Mutating a minibinder against a Salmonella enterica 3'-5' exonuclease

The target was a 3'-5' exonuclease from Salmonella enterica, possibly a single domain of it: MTSSRVYLDTESTGLSPADDALLEIAITDDSGTPLLNTLICPPETFTAWPAAQAVHGITPAMVRDAPTLYALAPAIRAAVKDQDVIIYNAEFDAGFLGDLLAGAQSVQCWYAGLGPPRRRMVRVARRLVSAAP

The starting binder was a 77-residue miniprotein: MSMSKEEARELGERIMRVVNTGTFEERKEMLKELVKNPVFEDKRKGIEKVLEEFPDDDTAPKFLLMNLGKRALRLAQ

All structures here were computed, and every change in binding is a prediction that no experiment has checked.

The first step was K43R/L64M/L73F. Binder K43 grazed target S130, L64 lay against target V55, and L73 against target Y88, W110 and Y111. The result was a large predicted gain, and this became the parent sequence. The binder shifted: R43 brushed V55, M64 kept that contact, and F73 met Y7, I86, Y88 and W110. A phenyl ring plausibly suits that aromatic patch, but no mutation was tested alone.

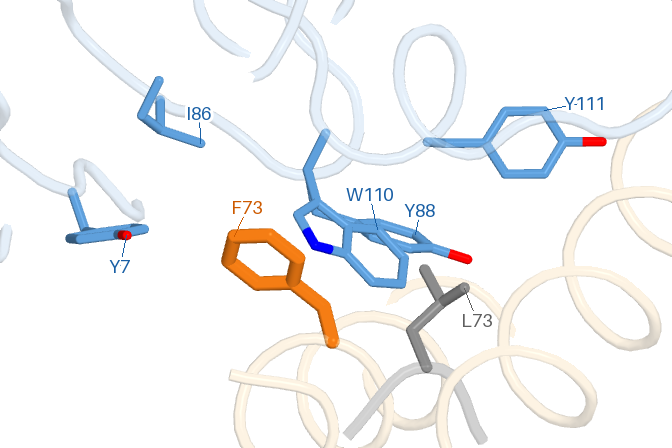
L73F near target Y7, I86, Y88, W110 and Y111, with the old side chain in gray, the new in orange and target residues in blue. In every panel, a dashed line is a polar contact in that particular model; the text counts only contacts that most of the models share.

Next came R74V, in binder helix 4, where the arginine had no lasting target contact. The score was essentially unchanged, and the parent sequence stayed. V74 reached target Y88, while binder N67 lost its hydrogen bond to target E11, perhaps an even trade.

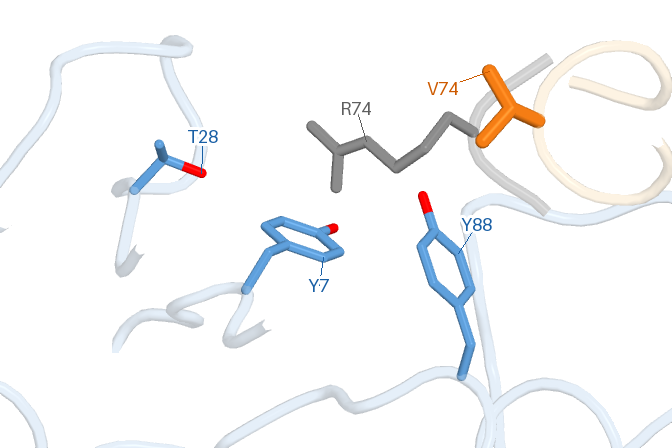
R74V with target Y7, T28 and Y88.

N67M replaced that same helix 4 asparagine, which bonded to target E11 and rested on V55. It underperformed badly in silico and was dropped. The binder adopted a different pose, with M67 against target D9 and A26. A longer, nonpolar side chain may fit poorly beside E11; the missing bond alone seems insufficient, since the previous step had lost it harmlessly.

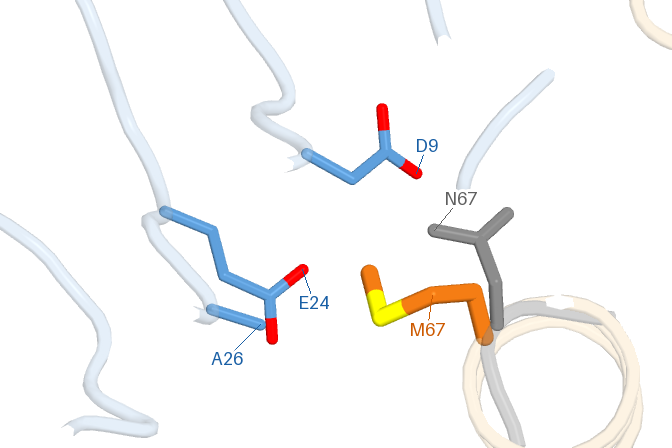
N67M with target D9, E24 and A26, the old binder overlaid on the new pose.

R17E reversed a charge in binder helix 1, at a position with no persistent target contact. Predicted binding held level, and R17 was retained. The glutamate only skimmed target Y111, so charge probably mattered little here.

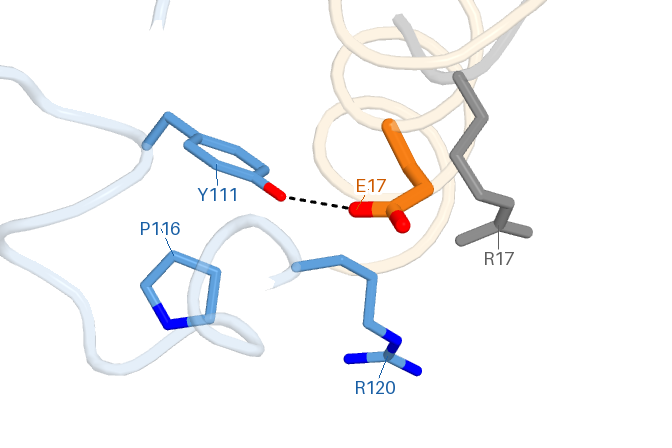
R17E with target Y111, P116 and R120.

A60F changed a helix 4 alanine that lightly touched target A51 and V55. This brought a large predicted loss and was discarded. F60 pressed on A51, while binder F54 left target P50 and binder K70 lost its salt bridge to target D9. The ring may have been too bulky so close to the target helix.

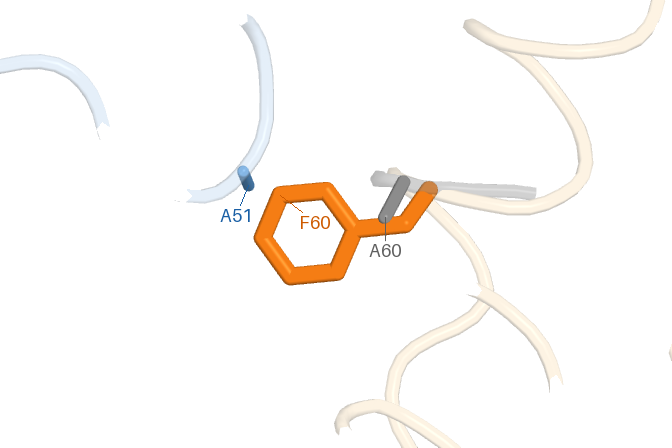
A60F with target A51.

A60E put a glutamate in place of that alanine beside target A51 and V55. It too was far inferior by the score, so A60 stayed. E60 sat against A51, and binder F54 again lost target P50. With aromatic and acidic replacements faring alike, lack of room is the simplest inference.

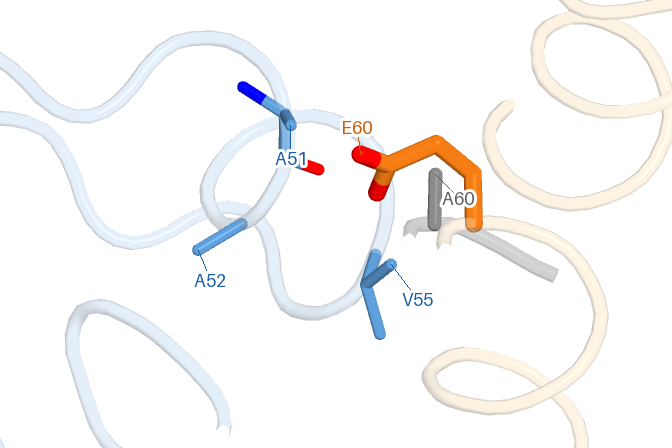
A60E with target A51, A52 and V55.

The following step, F63M, altered a helix 4 residue nestled among target S12, G14, L15, A52, V55 and H56. The variant was predicted to bind more tightly and became the parent sequence. M63 kept G14, L15, A52 and V55 and added A51, while binder M66 reached target N89. A flexible, unbranched chain may settle between the target's loop and helix more easily than a rigid ring.

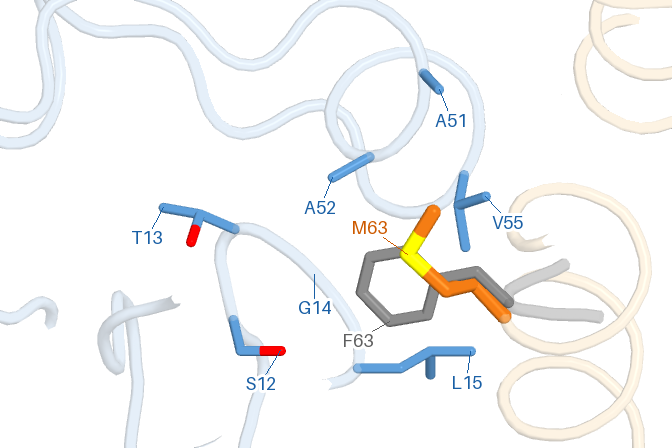
F63M with target S12, T13, G14, L15, A51, A52 and V55.

K62Q removed the charge from a helix 4 residue leaning on target L15. It tied with the parent sequence in silico and was not adopted. Q62 leaned on L15 too, suggesting that the contact relied on the side chain's carbons.

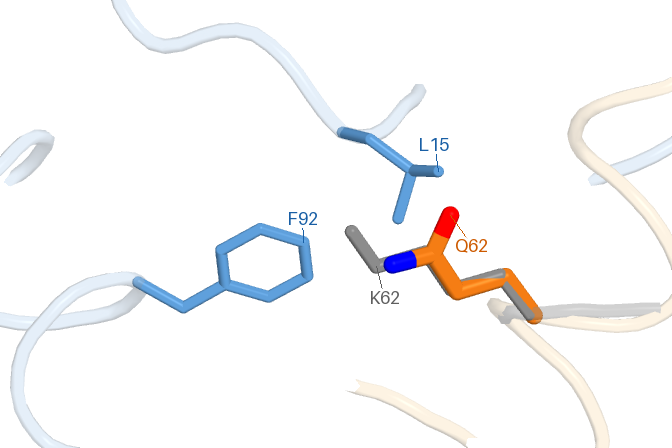
K62Q with target L15 and F92.

T59A shortened another binder neighbor of target L15, one turn earlier. There was no appreciable predicted change, and threonine remained. Alanine still reached L15, so the hydroxyl and branching appeared dispensable.

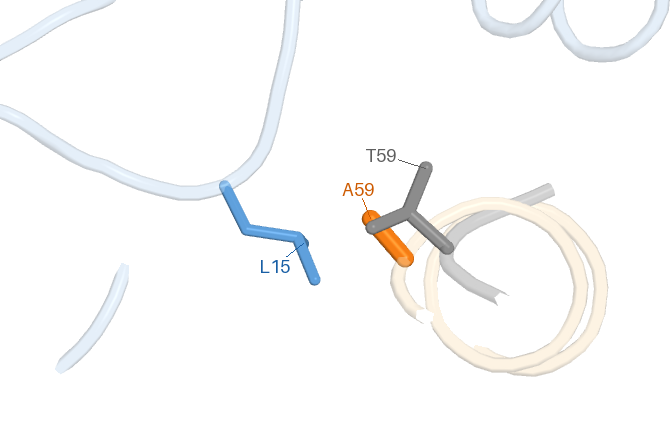
T59A with target L15.

G46A added a methyl group in binder helix 3, where glycine just grazed target A54. It outperformed the parent sequence in silico and took its place. A46 made only glancing contact with target A54 and V55, which explains little. Alanine favors helices more than glycine does, so it may have steadied the binder.

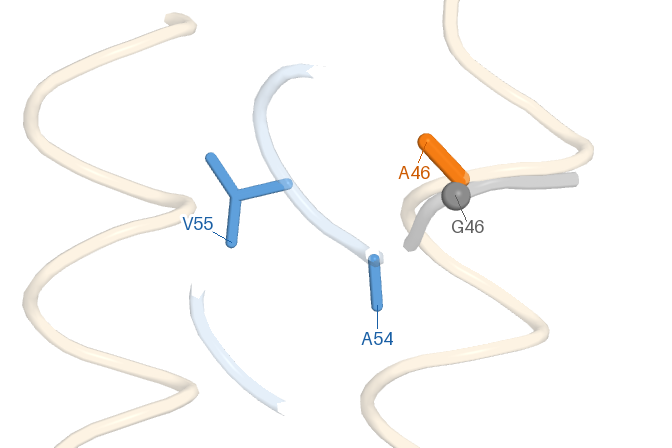
G46A with target A54 and V55.

Then came E13F/I15F/F54W. In binder helix 1, E13 rested on target L114 and I15 brushed target Y88; the binder's loop residue F54 covered target P50, A51 and A54. The variant was predicted to bind much more weakly and was set aside. F13 moved to Y111, while F15 and W54 kept their predecessors' partners. Added bulk may have been the trouble, but the contacts reveal no clear culprit.

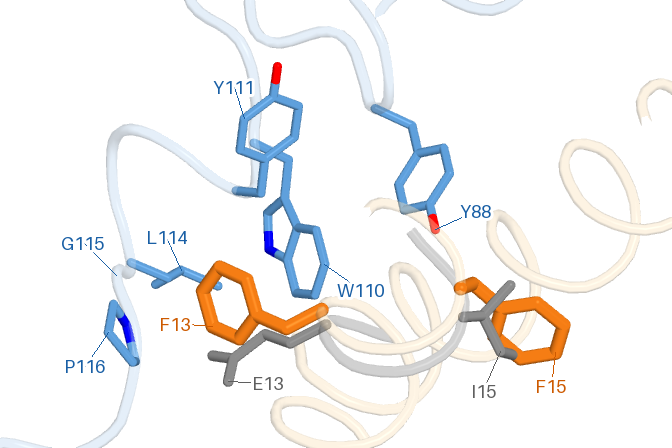
E13F and I15F with target Y88, W110, Y111, L114, G115 and P116.

M63Q placed a polar amide where the binder's methionine touched target G14, L15, A51 and A52. The score barely moved, and M63 was kept. Q63 held only L15 and A52. Glutamine is also flexible and unbranched, so shape may count for more here than hydrophobicity.

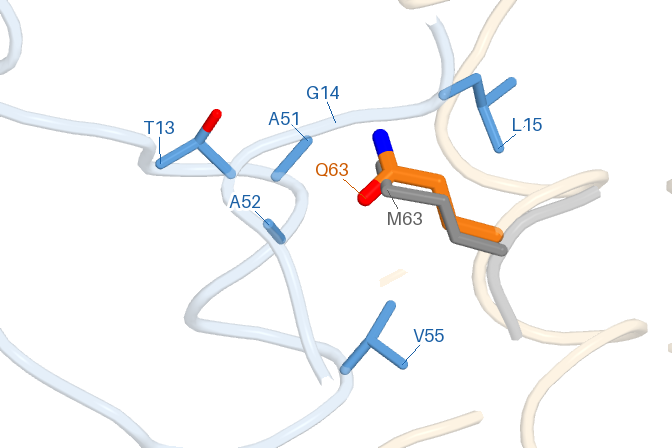
M63Q with target T13, G14, L15, A51, A52 and V55.

M16F changed a helix 1 residue lying across target Y88, N89 and Y111. It brought neither a predicted gain nor a loss, and was not carried forward. The pose shifted, F16 kept N89 and Y111, and binder G12 lost its backbone hydrogen bond to Y88. The ring was apparently accommodated by rearrangement.

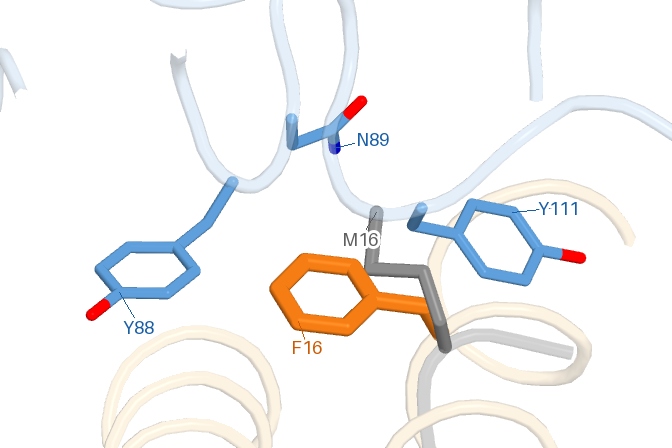
M16F with target Y88, N89 and Y111.

K49E flipped the charge of a helix 3 residue resting on target A54. Computed binding was about the same, leaving K49 in place. E49 made the same contact, as might be expected beside an uncharged methyl group.

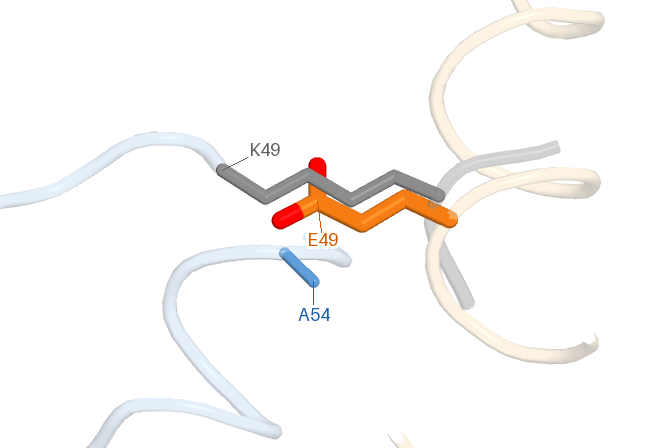
K49E with target A54.

In E13I/K62D/G69H, the original binder residues touched target L114, L15 and, faintly, Y88, respectively. A large predicted loss followed, and the parent sequence stood. The binder shifted, none of the new side chains held a steady contact, and binder G12 and M16 both lost target Y88. Aspartate may have been too short for L15, or histidine too large for the glycine's place, but their effects could not be separated.

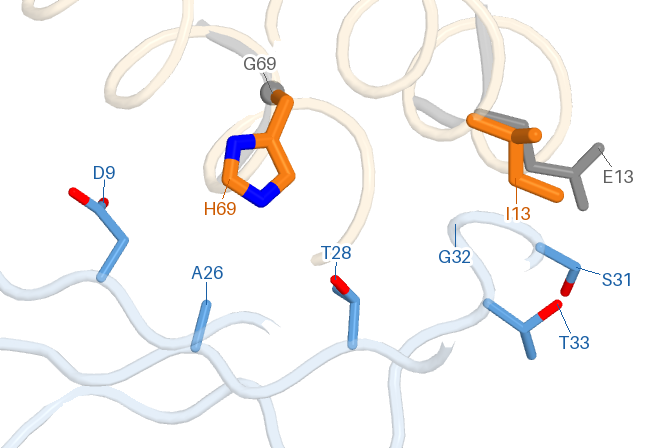
E13I and G69H with target D9, A26, T28, S31, G32 and T33, the old binder overlaid on the new pose.

With G12K/M16I/A46L, the step altered binder G12, whose backbone bonded to target Y88, M16, which spanned target Y88, N89 and Y111, and A46, which skimmed target A54 and V55. It fell far below the parent sequence by the score and was rejected. In a shifted pose, K12 hydrogen-bonded to the backbone of Y88 and W110, I16 merely brushed N89, and L46 gained no partners. Binder R9 lost target W110, and R43 its bond to the target V55 backbone. Larger residues at 12 and 46 may have displaced the helices, though M16I could equally be responsible.

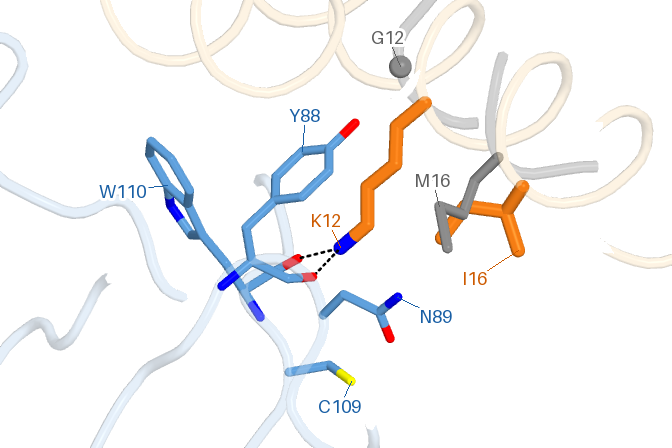
M16I and G12K with target Y88, N89, C109 and W110, the old binder overlaid on the new pose.

The best design overall carried K43R/G46A/F63M/L64M/L73F and was far superior to the start by the score, with a confidently predicted interface: MSMSKEEARELGERIMRVVNTGTFEERKEMLKELVKNPVFEDRRKAIEKVLEEFPDDDTAPKMMLMNLGKRAFRLAQ

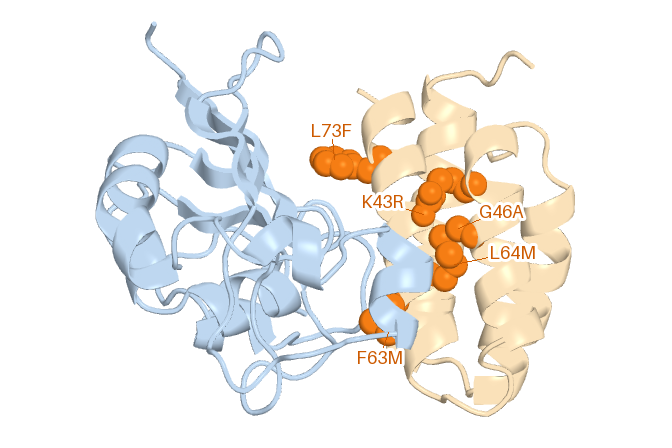
The final complex, target pale blue and binder pale orange, with side chains that differ from the start as orange spheres.

For this target, the predictions favor a binder whose helix 4 carries the interface. That means a flexible, unbranched residue at 63 against target L15 and A52, nonpolar M64 and M66 on target V55 and F92, asparagine at 67, and basic K70 and R74 facing target E11 and D9, although 74 tolerated valine earlier. F73 on target Y7, Y88 and W110 is worth keeping along with R43 and M64, since they were only tested together. Around this core, binder G12 and M16 meet target Y88, F54 covers target P50, A51 and A54, and alanine is preferred to glycine at 46. Binder positions 17, 49, 59 and 62 each accepted the single substitution tried. The predictions argue against enlarging A60, putting methionine at 67, or adding bulk at several closely fitted positions at once.